Q: The target is the preprotein translocase subunit SecB from Bacteroidota.

Target sequence: MKIQLENWKVLKLNFTSNEEVNTKENSFDLKTGHFYPEDELDTFGIGFEIEINDKRFDLNIETVFMFKLDKNISEEFKLSNFPKINAPAIAFPYLRAYISNLTLQSGFEPIMLPSINFVNLAEDKK

Starting nanobody, numbered sequentially along the chain: QVKLEESGGGLVQAGGSLRLSCAASERLSILSAVAWFRQAPGAEREFVAVILLIGDRIYYADSVKGRFTISRDNAKVTVYLQMNNLKREDTAVYFCAVGRDGRSVRNPEYYDYWGQGTQVTVSS

The two are predicted to dock like this:
Amino acid sequence: MKIQLENWKVLKLNFTSNEEVNTKENSFDLKTGHFYPEDELDTFGIGFEIEINDKRFDLNIETVFMFKLDKNISEEFKLSNFPKINAPAIAFPYLRAYISNLTLQSGFEPIMLPSINFVNLAEDKK
Amino acid sequence: QVKLEESGGGLVQAGGSLRLSCAASERLSILSAVAWFRQAPGAEREFVAVILLIGDRIYYADSVKGRFTISRDNAKVTVYLQMNNLKREDTAVYFCAVGRDGRSVRNPEYYDYWGQGTQVTVSS
């Protein structure tokens, strides 16, 4: 079974610089999800929704990553760890690099998001 | 905790139209799936339609395809089900549901939040 990241997009981007130093601690909140297009039986999507609160700016980004298999997706695949853990882990570095470049090109020192443990993130979902 | 309120049900003649609304108590994440299910007396809940907020991907049950249209407002707070050319077999309580697990959007077990339902009755 061959699985490839086919493409990805930024669906929503809100970037607001703070004119004064923010008194809040720097933080981020990452949410992930997956879905299966019914009209594309060999394809699934991974979504990221990230909110970043930095002293100098606030950033909200929504993205989608489309993966394609060399065969139709089975119910066993949907229940497996691949869509919950492996696919987000494959996709996340693209988002991390995008955010780093976005913040740098916006006149700030670039943000370097940490490595994410998607095993733990998947276990915390209800 | 998301609360869902359905509205727009009622009595309508066969061939008529109704528009159902599902209002969420808060803005929904783009990672949400919002679905309509229906339940006739003595039957199990049946999938009707779903919108995946990421990319506005929409799917319908075969029995309603071409007659029903799911949509949402720009604020991502209200989801609508436009039901045209209604038939007697569409008579049911219609439920709105919200979930984030994308494994099977047609399966009610994967939805976390449910409304109380709104009755749709189609007369001859």

A: All structures and outcomes here are computed predictions, with nothing measured in a laboratory.

Q: What happens when the binder's Leu52 goes to Trp and Arg100 to Gln?

A: The prediction is essentially unchanged. In CDR2, Trp52 rests against the target's Phe35 as leucine does, so the larger ring finds no new partner. In CDR3, Gln100 gives up only faint contacts with the target's Lys31, Thr32 and Lys125.

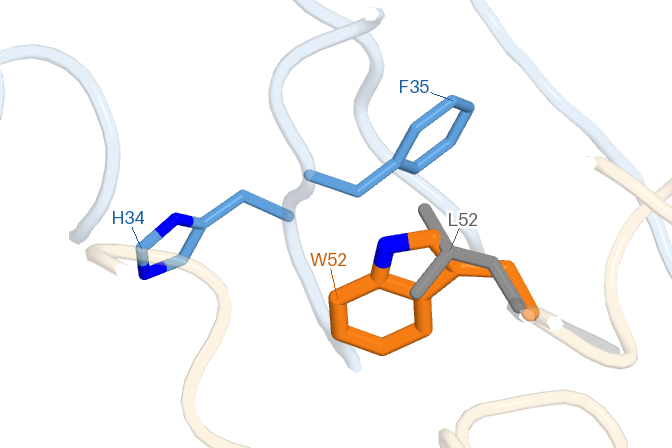
Leu52 to Trp near the target's His34 and Phe35, with the old side chain gray, the new one orange and target residues blue. Each close-up shows one of several predicted models, with close polar atoms joined by dashes; only those that persist from model to model count as bonds in the text.

Q: How about Leu52 to Val with Gly102 to Trp?

A: Neither a gain nor a loss is predicted. Val52 still reaches the target's Phe35, suggesting that size matters little here. In CDR3, Trp102 trades glycine's backbone hydrogen bond with the target's His34 for packing against His34 and Lys84.

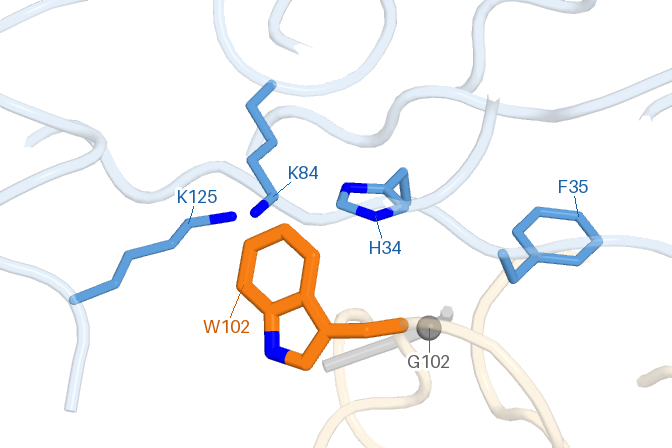
Gly102 to Trp near the target's His34, Phe35, Lys84 and Lys125.

Q: And Tyr59 to Phe?

A: That brings a large predicted loss. Tyr59, in CDR2, lies against the target's Pro37 and Glu38 and hydrogen-bonds to the Glu38 backbone. The variant cannot be placed reliably on the target. Since phenylalanine lacks only the hydroxyl, that bond probably helps anchor the binder.

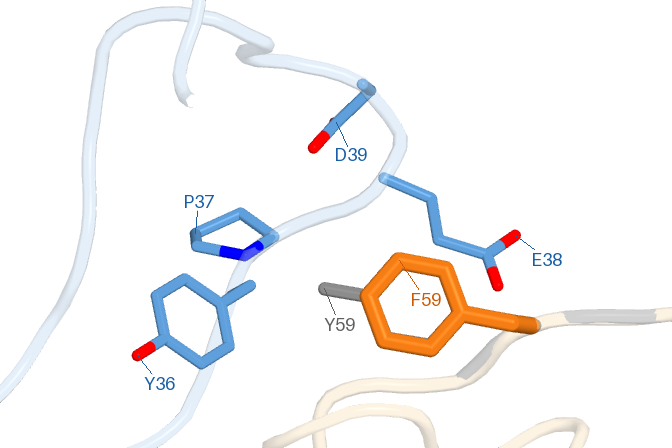
Tyr59 to Phe, laid onto the earlier pose, near the target's Pro37 and Glu38.

Q: What does Arg57 to Pro with Val105 to Ile do?

A: The result is a predicted loss. In CDR2, Arg57 covers the target's Phe35 and Pro37, whereas proline only grazes Phe35. In CDR3, Ile105 makes fuller contact with the target's Glu38 than valine does. Lost coverage at 57 is a plausible cause, though neither mutation is isolated.

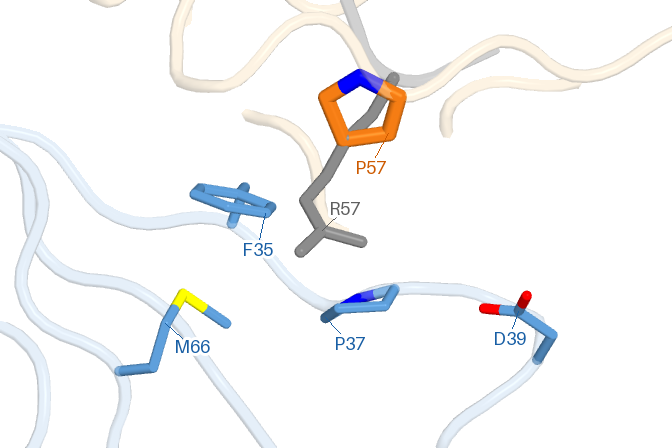
Arg57 to Pro near the target's Phe35 and Pro37.

Q: What about Leu52 to Tyr with Tyr59 to Ile?

A: A loss is predicted, and the binding arrangement becomes uncertain. Position 52 tolerates smaller and larger residues in earlier variants, so suspicion falls on Ile59, which cannot make tyrosine's hydrogen bond to the target's Glu38.

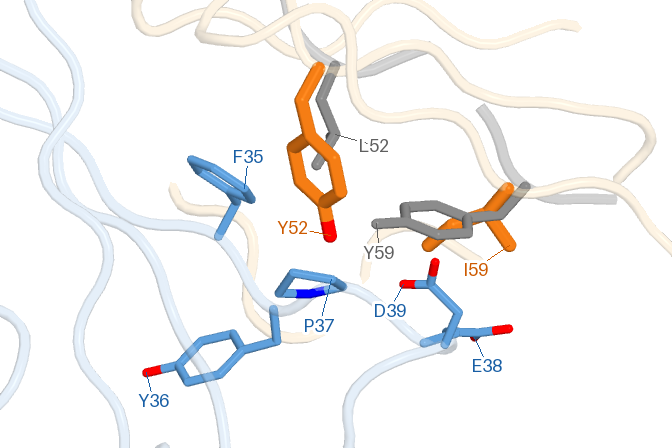
Tyr59 to Ile and Leu52 to Tyr near the target's Phe35, Pro37 and Glu38.

Q: How does Leu31 to Asn with Arg100 to His fare?

A: It gives a predicted gain, becoming the best design so far. In CDR1, Asn31 keeps leucine's contacts with the target's Thr32, Gly33 and Gly47, leaves the target's Lys31, and hydrogen-bonds to the Gly33 backbone. A small amide may suit a strand whose backbone glycine leaves accessible. His100 has no lasting contact, but removing arginine near target lysines could also help.

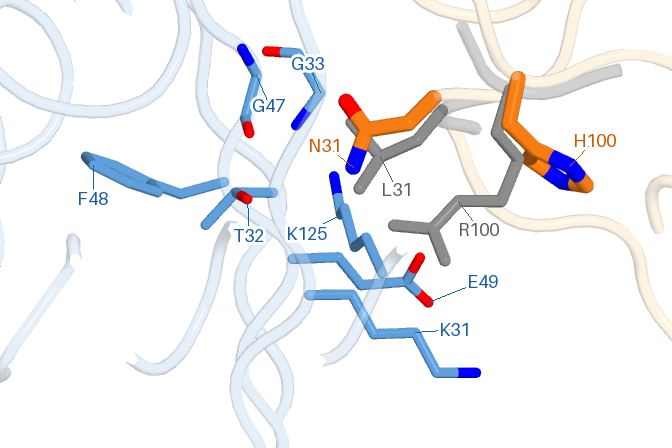
Leu31 to Asn and Arg100 to His near the target's Lys31, Thr32, Gly33 and Lys125.

Q: With both carried forward, what about Ile54 to Val and Arg106 to Lys?

A: The predicted loss is large. In CDR2, Val54 keeps isoleucine's contacts with the target's Phe35 and Val64. In CDR3, Lys106 loses arginine's packing and salt bridge with the target's Glu38. Positive charge alone may be insufficient without arginine's reach and broad guanidinium group.

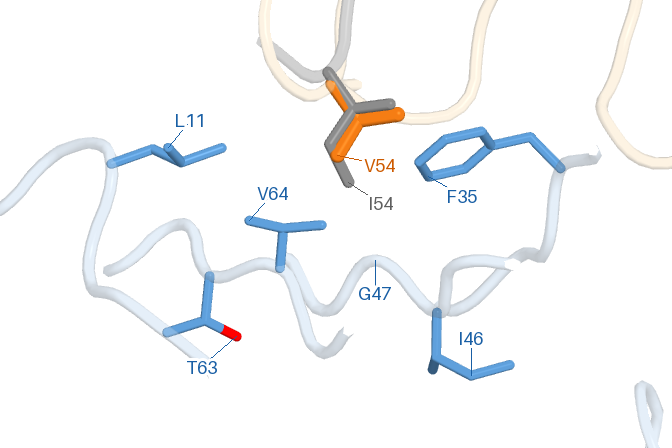
Ile54 to Val near the target's Leu11, Phe35 and Val64.

Q: And Arg57 to Tyr?

A: This is a predicted gain, and the new best design so far. Arg57 at this stage contacts only the target's Phe35, while tyrosine spans Phe35 and Pro37. A flat ring likely fits these nonpolar rings better than a flexible, charged chain. The binder's Ile54 also regains contact with the target's Leu11.

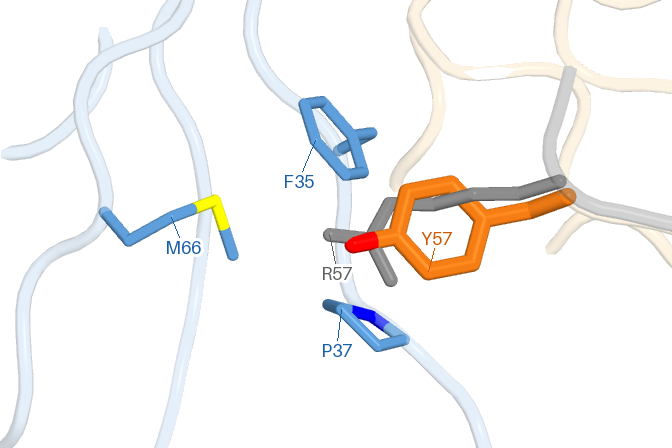
Arg57 to Tyr near the target's Phe35, Pro37 and Met66.

Q: Keeping Tyr57, what comes of Ile30 to Lys with Arg106 to Pro?

A: A large predicted loss follows, with no dependable placement of the binder. Ile30, in CDR1, sits against the target's Glu49 and Glu62 and bonds to Glu49 through its backbone. Lysine might complement those acids, but Pro106 cannot form the salt bridge with the target's Glu38. Either mutation could be responsible.

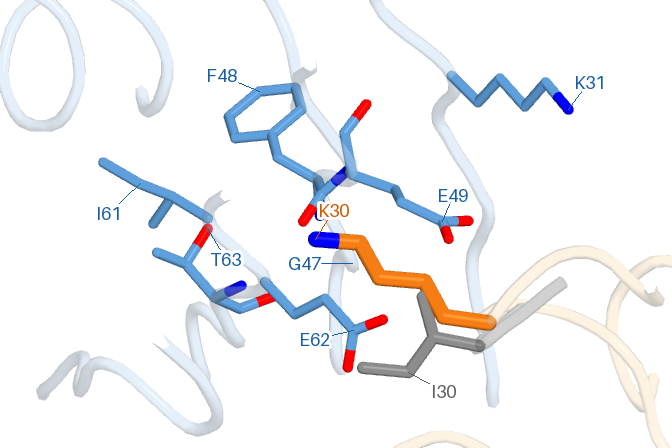
Ile30 to Lys, laid onto the earlier pose, near the target's Glu49 and Glu62.

Q: What about Ile54 to Val alone?

A: The prediction holds level. The shorter side chain lets go of the target's Leu11 but keeps Phe35 and Val64. This points to Lys106 as the cause of the earlier paired loss, although that variant lacks Tyr57.

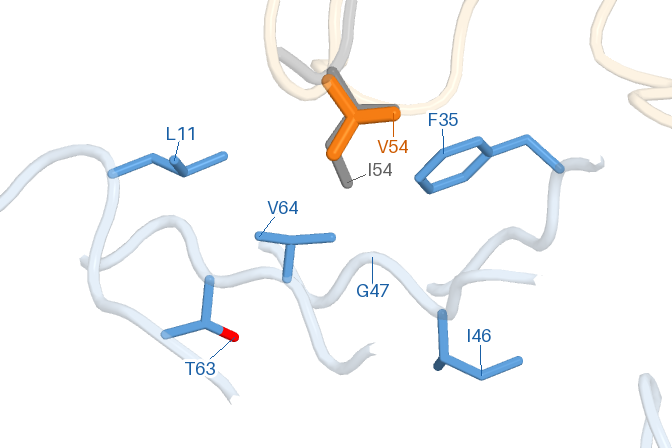
Ile54 to Val near the target's Leu11, Phe35 and Val64.

Q: How about Ile30 to Leu with Asn31 to Gln?

A: Together they produce a large predicted loss. Ile30 lies against the target's Glu49 and Glu62, and Asn31 against Thr32, Gly33 and Gly47, but the variant's position is too uncertain to assign contacts. Both mutations preserve chemistry while changing shape, suggesting that CDR1 fits closely here.

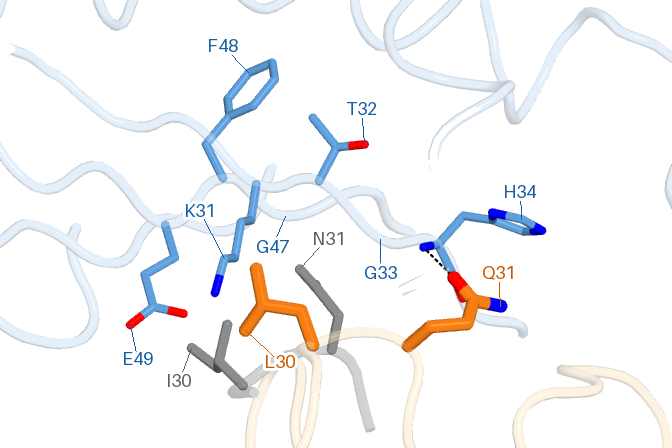
Ile30 to Leu and Asn31 to Gln near the target's Thr32, Gly33, Gly47 and Glu49.

Q: And Arg103 to Tyr?

A: No real change is predicted. In CDR3, tyrosine keeps arginine's packing against the target's Lys78 and Leu79. It loses a backbone hydrogen bond to Lys78 but removes a positive charge near the target's Lys84, and these effects may cancel.

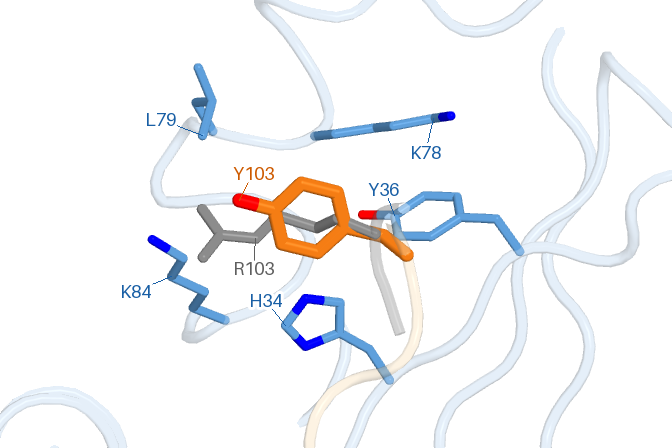
Arg103 to Tyr near the target's Lys78, Leu79 and Lys84.

Q: What does Tyr57 to Thr do?

A: It causes a large predicted loss. Threonine only brushes the target's Phe35 and misses Pro37, apparently too short to replace the ring. CDR1 loosens too: Arg27 loses its salt bridge with the target's Glu62, and Ser29 its hydrogen bond to Glu49.

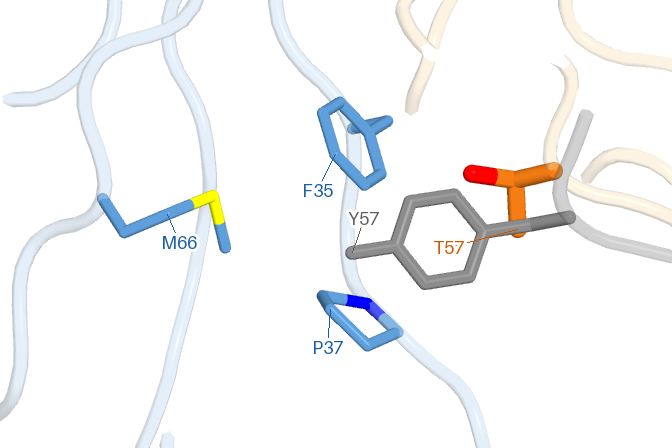
Tyr57 to Thr near the target's Phe35 and Pro37.

Q: What about Asp101 to His with Gly102 to Trp?

A: The pair yields a predicted loss. His101, like aspartate, only skims the target's His34. Trp102 presses against His34 more than glycine does, while the binder's Arg106 loses packing with the target's Glu38. Trp102 is tolerated in an earlier variant, so removing the acid may be the cost, but the contacts don't settle it.

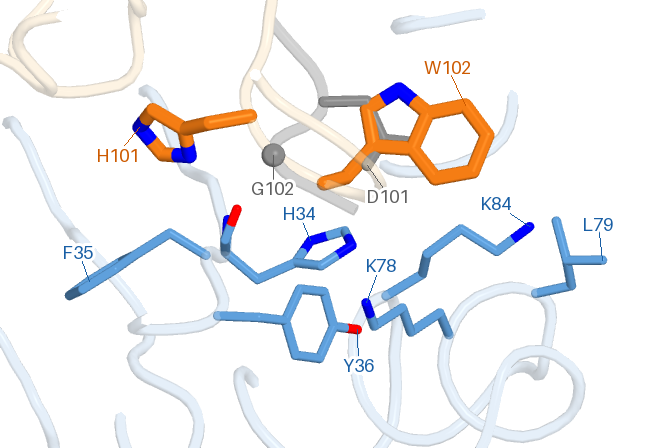
Gly102 to Trp and Asp101 to His near the target's His34, Phe35 and Tyr36.

Q: How does Arg27 to Lys with Ser29 to Tyr turn out?

A: It is about even in the predictions. In CDR1, Lys27 keeps a salt bridge with the target's Glu49, losing both the bridge to Glu62 and an unfavorable approach to Lys12. Tyr29 replaces serine's hydrogen bond to Glu49 with packing against that residue and the target's Lys31. The exchanges seem to balance.

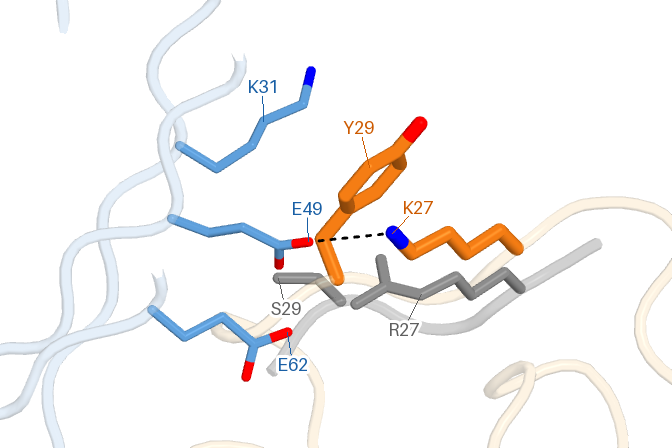
Arg27 to Lys and Ser29 to Tyr near the target's Lys31, Glu49 and Glu62.

Q: And Gly102 to Val with Tyr110 to Phe?

A: A predicted gain makes this the best design so far. Direct contacts don't explain it: Val102 only grazes the target's Tyr36, and position 110 makes no consistent contact before or after. However, the binder's Asp101 now hydrogen-bonds to the target's His34 backbone, and Tyr59 to its Asp39. One or both mutations may settle CDR3 into a better shape.

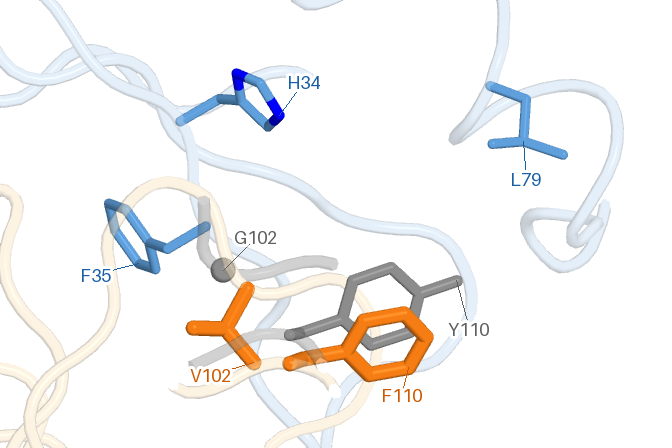
Gly102 to Val and Tyr110 to Phe near the target's His34, Phe35 and Leu79.

Q: Building on that, what about Asn31 to Leu with Arg103 to Tyr?

A: The outcome is a large predicted loss. Leu31 adds contacts with the target's Lys31 and Thr32 but reverses part of an earlier gain. Tyr103 reaches the target's Tyr36, yet gives up the hydrogen bond to Lys78 and a salt bridge that Arg103 now makes with Glu75. Its earlier neutrality may therefore no longer apply, and either mutation could contribute.

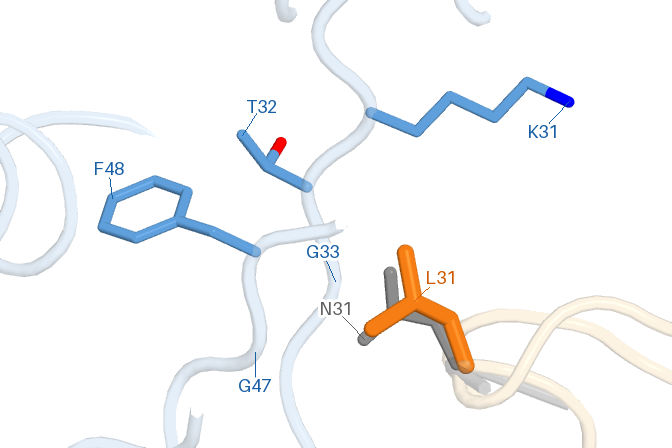
Asn31 to Leu near the target's Lys31, Thr32, Gly33 and Gly47.

Q: Which design is best overall?

A: The one combining Leu31 to Asn, Arg57 to Tyr, Arg100 to His, Gly102 to Val and Tyr110 to Phe. It shows a large predicted gain over the start, with a confidently modelled interface.

Final sequence: QVKLEESGGGLVQAGGSLRLSCAASERLSINSAVAWFRQAPGAEREFVAVILLIGDYIYYADSVKGRFTISRDNAKVTVYLQMNNLKREDTAVYFCAVGHDVRSVRNPEFYDYWGQGTQVTVSS

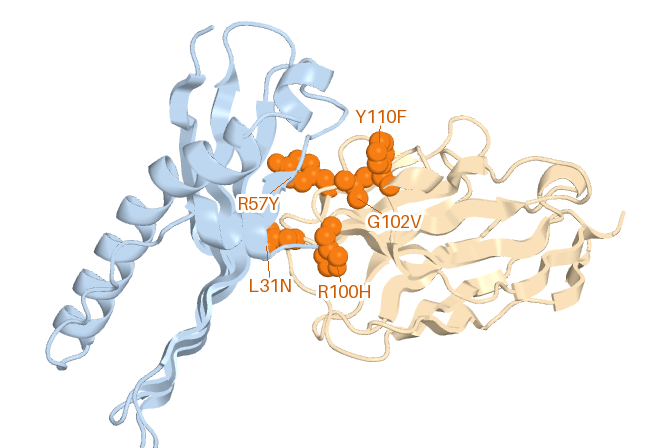
The final complex, with the target pale blue, the binder pale orange and side chains that differ from the start as orange spheres.

Q: What does this target want from a binder?

A: The predictions favor covering the target's Phe35 and Pro37 with tyrosine at binder position 57, supported by hydrophobic residues at 52 and 54, where size is more forgiving. At the target's Glu38, they favor Tyr59 with its hydroxyl and Arg106 with its salt bridge. In CDR1, they favor Ile30 against the target's Glu49 and Glu62, and compact Asn31 over its Gly33 and Gly47. In CDR3, the best design sets Asp101 against the target's His34 and Lys125 and Arg103 against its Glu75, with Val102 and Phe110 apparently helping indirectly.

They argue against short side chains at 57 and removing the hydroxyl at 59 and, on evidence from paired mutations, against replacing Arg106 or reshaping positions 30 and 31.